User: The target is the bacterial hydrogenase maturation factor HypB: MKISVVRNILEANERIAEQNRDLFRENALFVINLMSSPGAGKTSLLERTIDALKGELKMGVIEGDIQSSQDAERVAAKGIPVVQINTGGACHLDGNMIRDTFDEFNFKEMDLLIIENVGNLVCPAEFKVGEDFKVMILSVTEGDDKPTKYPLMFHESKVLLVNKLDLLPYVDCSLERIKEDSLKINPDLNIFPISCKTGEGLEAWYAWLREGVKAKRA

The starting minibinder is: DRKRVVELFFDADRRLERAYYALMNLERDARRAGNKGMEEAAREGMRRVEDLIESLAIEFLKL

Computed backbone of the complex, before any changes:
């Protein structure tokens, strides 16, 4: 019975996610769902991305992390629309939570919506919310074994950002192993080694976002 | 063949992830109800499911 209940929850969410996706498509809105473990640098990535792209892309952010209210204030200070969701202790965002934010945005005036999901790499993997792609962030300080700990998230994601590249000489982490294992799980995964601290590697990430916005409007 | 094993691996992994989610909800609701026995059992179940996910993924990477 518990398995049946879980299956029904996912099926109901899928219908809402499809409705959200249709609305995003009608507005030519590129939507990404940003996933990370805690401390991987999700907020720093957002700040860097907003600073780099807000002059050329009309952006908005949905914040799903309860413990990131200070992070929401930092992001809101960048002068783009930001809406925070109280998940009530849930480990993931669902389609209804996202839909409840829609009145806070003017999608016709937007190019890119970034959903900052809860800092969890297991729970959100199967919950679609209408996004075009899932984007995963890891840090080299977490080591190189995450593809075997979270294979579904790697399988379901389009992009892997490997952050804190500046710390690589000081930690026990093989970037080559991360790349090899990740691509065995998902051969179509785009992998960007980056440092939000130094700015290294971020231009490839910005280019990917620009191409996604451009493709969505075509 | 190898393609079948890959498909079944991801099917198995998907089901284990769903079990983890169910156990996490059980842990939370047991905690709120003051049922420490069930809370602890759910937490241990989550740990075991994580171990299964990882052990299967390690073998998958050898394909």
């Amino acid at each position: 019975m518990k398995i049946s209940v879980v299956r029904n929850i996912l099926e109901a969410n899928e219908r809402i996610a499809e409705q959200n996706r249709d609305l995003f498509r009608e507005n030519a809105l590129f939507v990404i769902n940003l996933m990370s473990s805690p401390g991987a640098g999700k907020t720093s990535l957002l700040e860097r991305t907003i600073d780099a792209l807000k002059g050329e892309l009309k952006m908005g952010v949905i914040e799903g992390d309860i413990q990131s209210s200070q992070d929401a204030e930092r992001v809101a200070a960048k002068g783009i629309p930001v809406v925070q969701i109280n998940t009530g202790g849930a480990c993931h965002l669902d389609g209804n939570m996202i839909r409840d934010t829609f009145d806070e945005f003017n999608f016709k005036e937007m190019d890119l919506l970034i959903i900052e999901n809860v800092g969890n790499l297991v729970c959100p993997a199967e919950f679609k919310v209408g996004e075009d792609f899932k984007v995963m962030i890891l840090s080299v300080t977490e080591g190189d074994d995450k593809p075997t700990k979270y294979p579904l998230m790697f399988h379901e994601s389009k992009v892997l950002l490997v952050n804190k590249l500046d710390l690589l000489p000081y930690v026990d982490c093989s970037l080559e192993r991360i790349k090899e294992d990740s691509l065995k799980i998902n051969p179509d995964l785009n992998i960007f080694p980056i440092s939000c601290k130094t700015g290294e590697g971020l231009e490839a990430w910005y280019a990917w976002l620009r191409e996604g916005v451009k493709a969505k409007r075509a | 063949d190898r393609k079948r094993v890959v498909e079944l691996f991801f099917d198995a992994d998907r089901r284990l992830e769903r079990a983890y989610y169910a156990l996490m909800n059980l842990e939370r609701d047991a905690r709120r109800a003051g049922n420490k026995g069930m809370e602890e059992a759910a937490r241990e179940g989550m740990r075991r499911v994580e171990d299964l996910i990882e052990s299967l993924a390690i073998e998958f990477l050898k394909l």

All structures and binding effects here are computed, not measured.

Rate F to W at binder position 10 as positive, negative, or null for affinity.

Reply: Positive, most likely, with a large predicted gain. On the binder's first helix, F10 rests against the target's H155 and I185. W10 keeps both and also reaches P151 and L152, so the larger ring probably covers this mostly nonpolar patch more fully. This design becomes the reference.

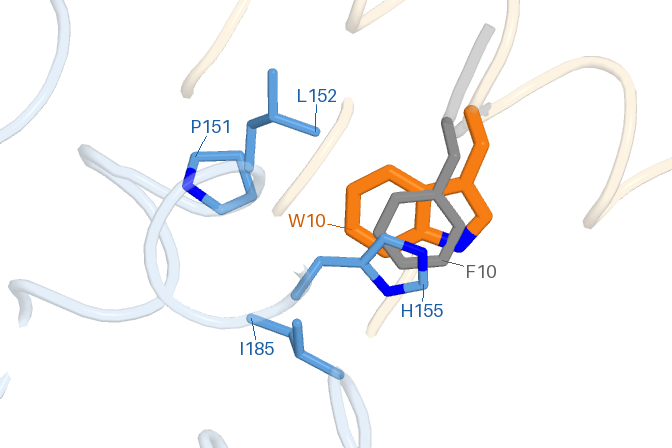
F to W at position 10, with the old side chain gray, the new one orange, and target P151, L152, H155 and I185 blue. Dashes in these pictures mark polar contacts in a single prediction; the discussion ignores those that don't recur across predictions.

User: What's the verdict on E to D at position 54?

Reply: Unfavourable, with much weaker predicted binding. On the second helix, E54 lies against target T148 and K149, near the like-charged D145. The shorter D54 still touches K149 but trades packing on T148 for a hydrogen bond. Lost packing may matter, though the contacts hardly explain so large a drop.

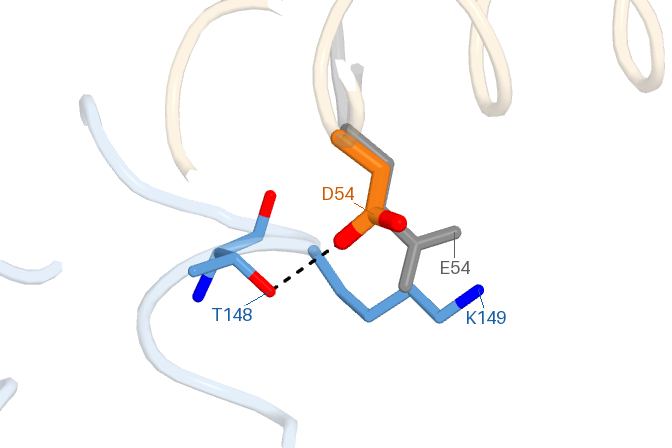
E to D at position 54, beside target T148 and K149.

User: True or false: E to D at position 54 plus A to G at position 57 would outperform the reference.

Reply: False, it is predicted to fall far short. Binder A57 sits against target T148 and P151. Glycine removes that methyl group and tends to loosen helices, but this design has no reliable modelled placement, and D54 is already costly alone, so glycine's share is unclear.

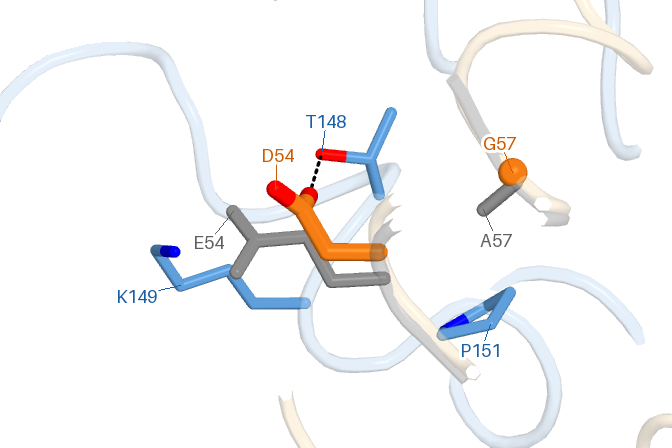
E to D at position 54 and A to G at position 57, near target T148, K149 and P151.

User: How do you rate R to L at position 14 with L to Y at position 61?

Reply: Strongly negative, by prediction. In the reference, binder R14 forms a salt bridge with target E156, while binder L61 nestles among target T148, D181, K184 and I185. The variant yields no dependable complex, so the lost charge, the bulkier ring or both could be responsible.

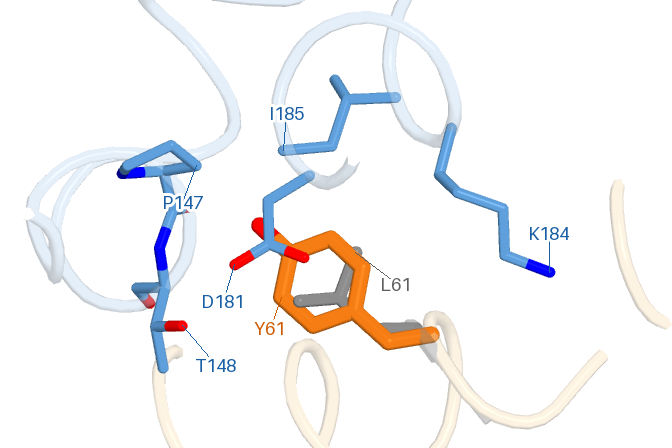
L to Y at position 61, among target T148, D181, K184 and I185.

User: What's the verdict on W to N at position 10?

Reply: Unfavourable: binding is expected to weaken sharply. The new contacts are uncertain, but a small, polar asparagine presumably cannot replace the ring spanning target P151, L152, H155 and I185.

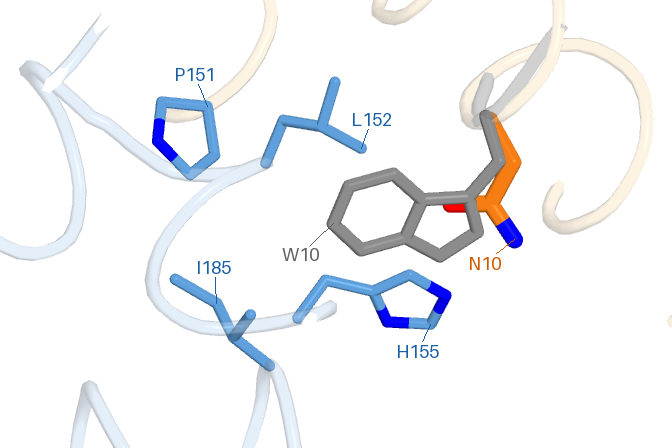
W to N at position 10, laid onto the reference's pose by target P151, L152, H155 and I185.

User: True or false: L to M at position 61 would beat the reference.

Reply: False, it is predicted to underperform. M61 keeps leucine's neighbours and its backbone hydrogen bond to target K184, and even adds target P147. The contacts don't explain the loss, though a flexible methionine may cost more to hold in place.

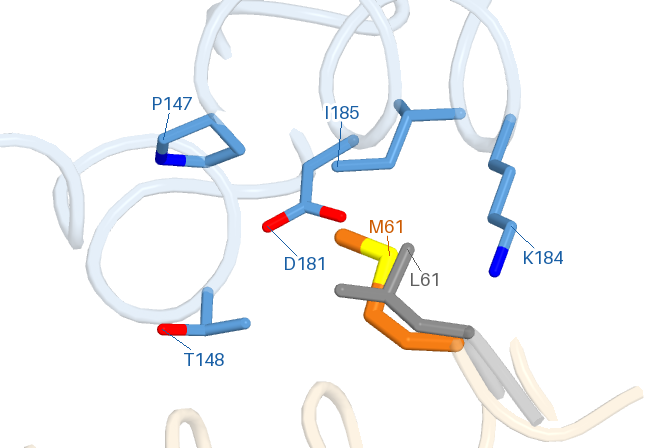
L to M at position 61, among target P147, T148, D181, K184 and I185.

User: Rate E to T at position 17 together with M to W at position 24.

Reply: Positive, with a large computed gain. Both sit on the first helix. T17 keeps glutamate's contact with target L152 and adds V122, nonpolar neighbours that may prefer an uncharged residue. W24 stays on target C91, gives up C123 and hydrogen bonds to the backbone of G89. Binder Y20 and R28 also pick up target C123 and G89, respectively. Neither change can be credited alone, and both enter the reference.

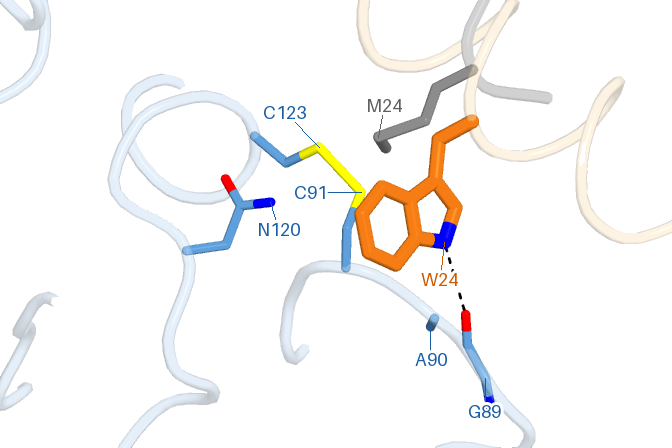
M to W at position 24, near target G89, A90, C91 and C123.

User: What's the verdict on F to Y at position 60?

Reply: Neutral. Predicted binding is about the same. Either ring leans on target I185, and the hydroxyl appears to add nothing. The reference keeps F60.

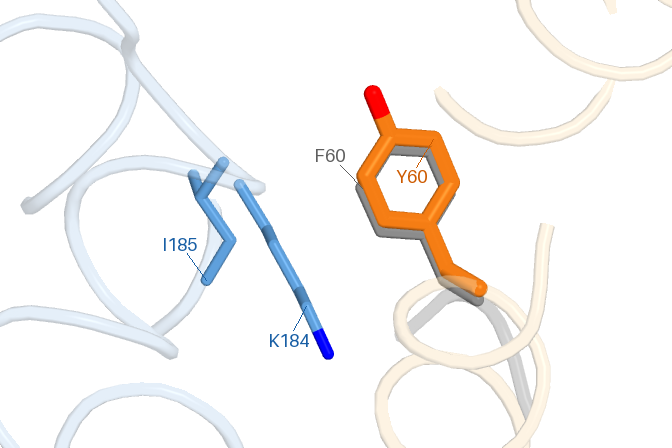
F to Y at position 60, beside target K184 and I185.

User: True or false: R to I at position 15 with W to S at position 24 would outperform the reference.

Reply: False, weaker binding is expected. Position 15 has no lasting target contact either way. S24 still touches target C91 but loses the hydrogen bond to G89, while binder R18 and Y21 lose packing on target E126 and C91, respectively. That points to losing tryptophan, although the changes aren't separated.

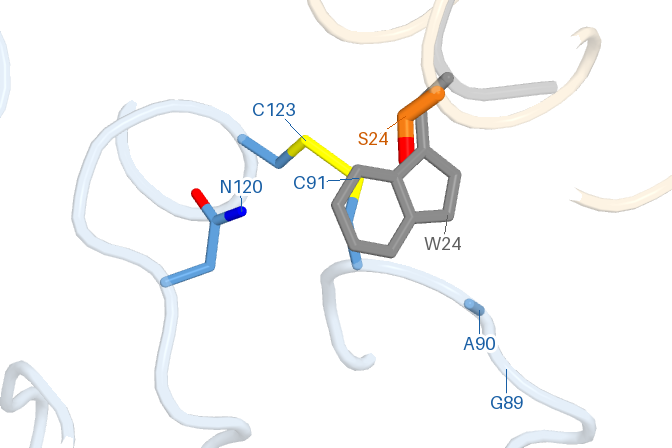
W to S at position 24, near target G89, A90 and C91.

User: How would you rate D to I at position 13?

Reply: Positive, according to the prediction. On the first helix, D13 only grazes target P151 and L152, whereas I13 settles against both, plausibly because a branched hydrocarbon suits them better than a carboxylate. Packing on target E126 also shifts from binder R18 to T17. I13 joins the reference.

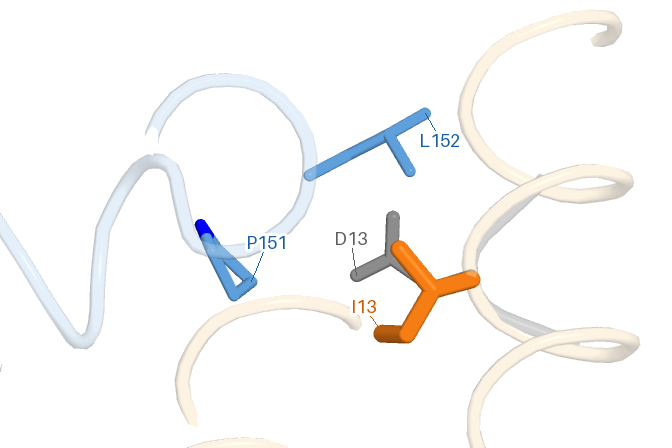
D to I at position 13, beside target P151 and L152.

User: What's the verdict on R to E at position 28 plus A to E at position 57?

Reply: Unfavourable, with far weaker modelled binding. In the reference, R28 touches target G89, and A57 meets target T148 and P151. No trustworthy arrangement emerges for the variant. Burying a charge at position 57 is a plausible cause, but either change could contribute.

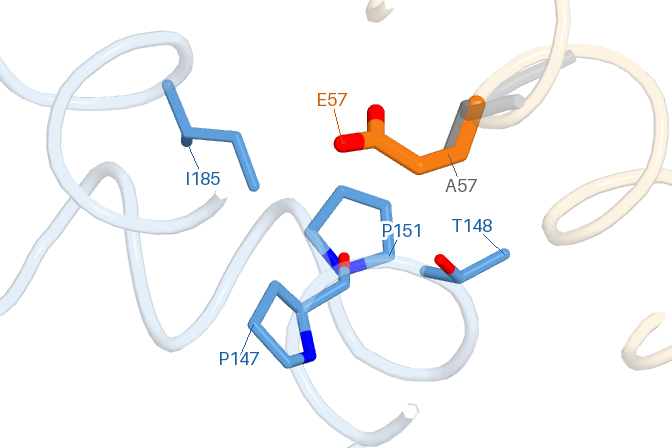
A to E at position 57, near target P147, T148, P151 and I185.

User: True or false: W to K at position 10 with R to Y at position 14 would bind better than the reference.

Reply: False, it is predicted to do much worse. K10 retains only target H155, losing P151, L152 and I185. Y14 replaces salt bridges to target E126 and E156 with a hydrogen bond to E156. Given the asparagine result, losing W10 probably matters, though Y14 may share the blame.

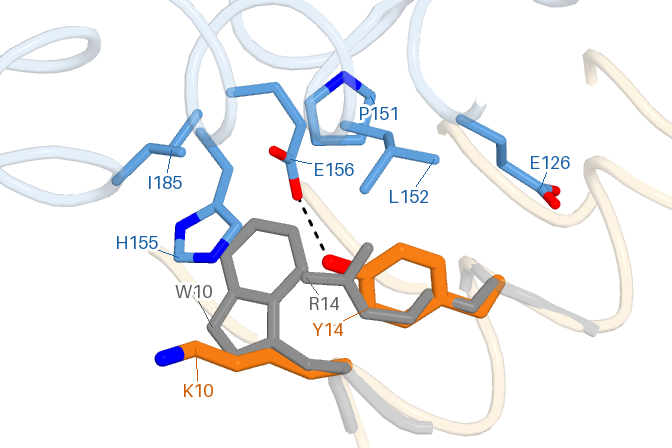
W to K at position 10 and R to Y at position 14, with target E126, L152, H155 and E156.

User: Rate A to L at position 57.

Reply: Negative, with a large predicted loss. L57 keeps target T148 and P151 and reaches I185, but binder I13, I58 and F60 lose their packing on those same residues. Leucine seems to wedge apart surfaces that alanine lets meet.

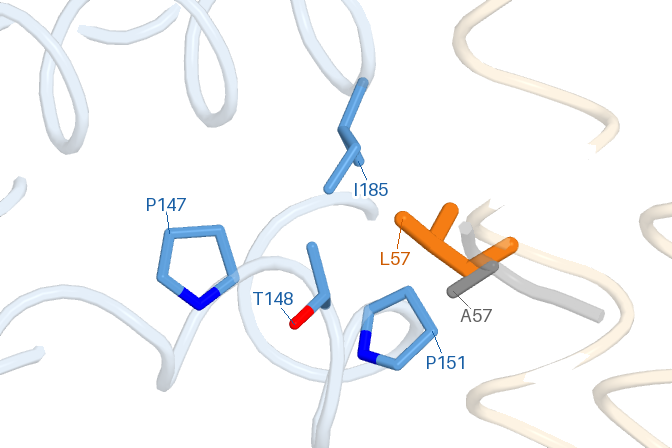
A to L at position 57, near target T148, P151 and I185.

User: What's the verdict on R to V at position 14 with Y to H at position 21?

Reply: Neutral, with little difference in computed binding. V14 keeps target L152 but loses the salt bridges, and H21 retains tyrosine's contacts with target C91, H92, C123 and F127. The bridges may be dispensable, or the changes may offset each other. The reference stands.

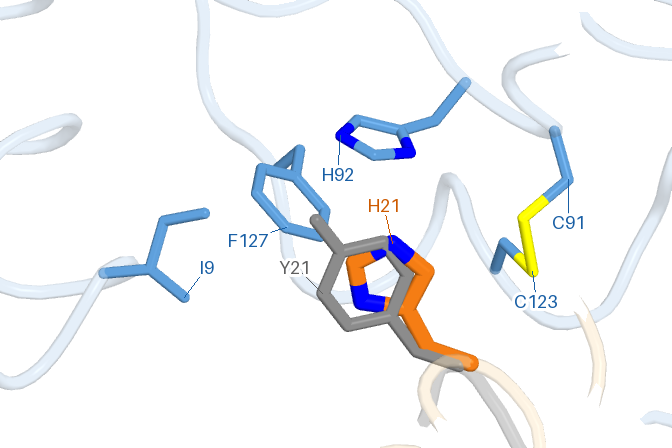
Y to H at position 21, among target C91, H92, C123 and F127.

User: True or false: R to L at position 28 would outperform the reference.

Reply: False, the two are expected to tie. Both side chains touch target G89, suggesting the positive charge isn't needed. Binder W24 loses contact with target A90 at no evident cost. R28 stays.

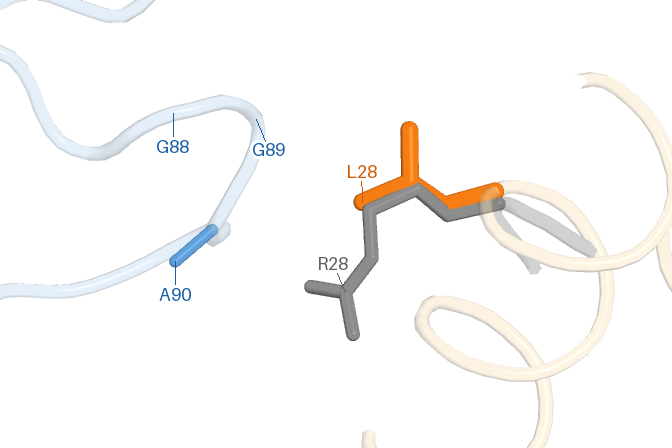
R to L at position 28, beside target G88, G89 and A90.

User: Which design ranks best overall?

Reply: The one carrying W10, I13, T17 and W24, predicted to bind far better than the start: DRKRVVELFWDAIRRLTRAYYALWNLERDARRAGNKGMEEAAREGMRRVEDLIESLAIEFLKL

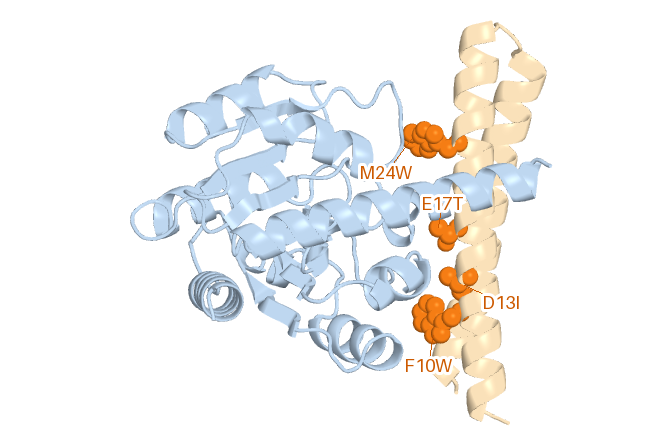
The final complex, with the target pale blue, the binder pale orange and side chains differing from the start as orange spheres.

User: What does this target want from a binder?

Reply: On the first helix, the predictions favour tryptophan at position 10 and isoleucine at 13 to cover the nonpolar surface around target P151 and L152. They also favour threonine at 17 paired with tryptophan at 24, which reaches the target's G89 to C91 loop. On the second helix, they prefer glutamate at 54, a small alanine at 57 and leucine at 61, all against target T148.

Binder positions 28 and 60 tolerate some variation, as do 14 and 21 when changed together. The predictions argue against small or charged polar residues at 10, a shorter acid at 54, bulk at 57 and methionine at 61, and less certainly against serine at 24 or a charge at 57.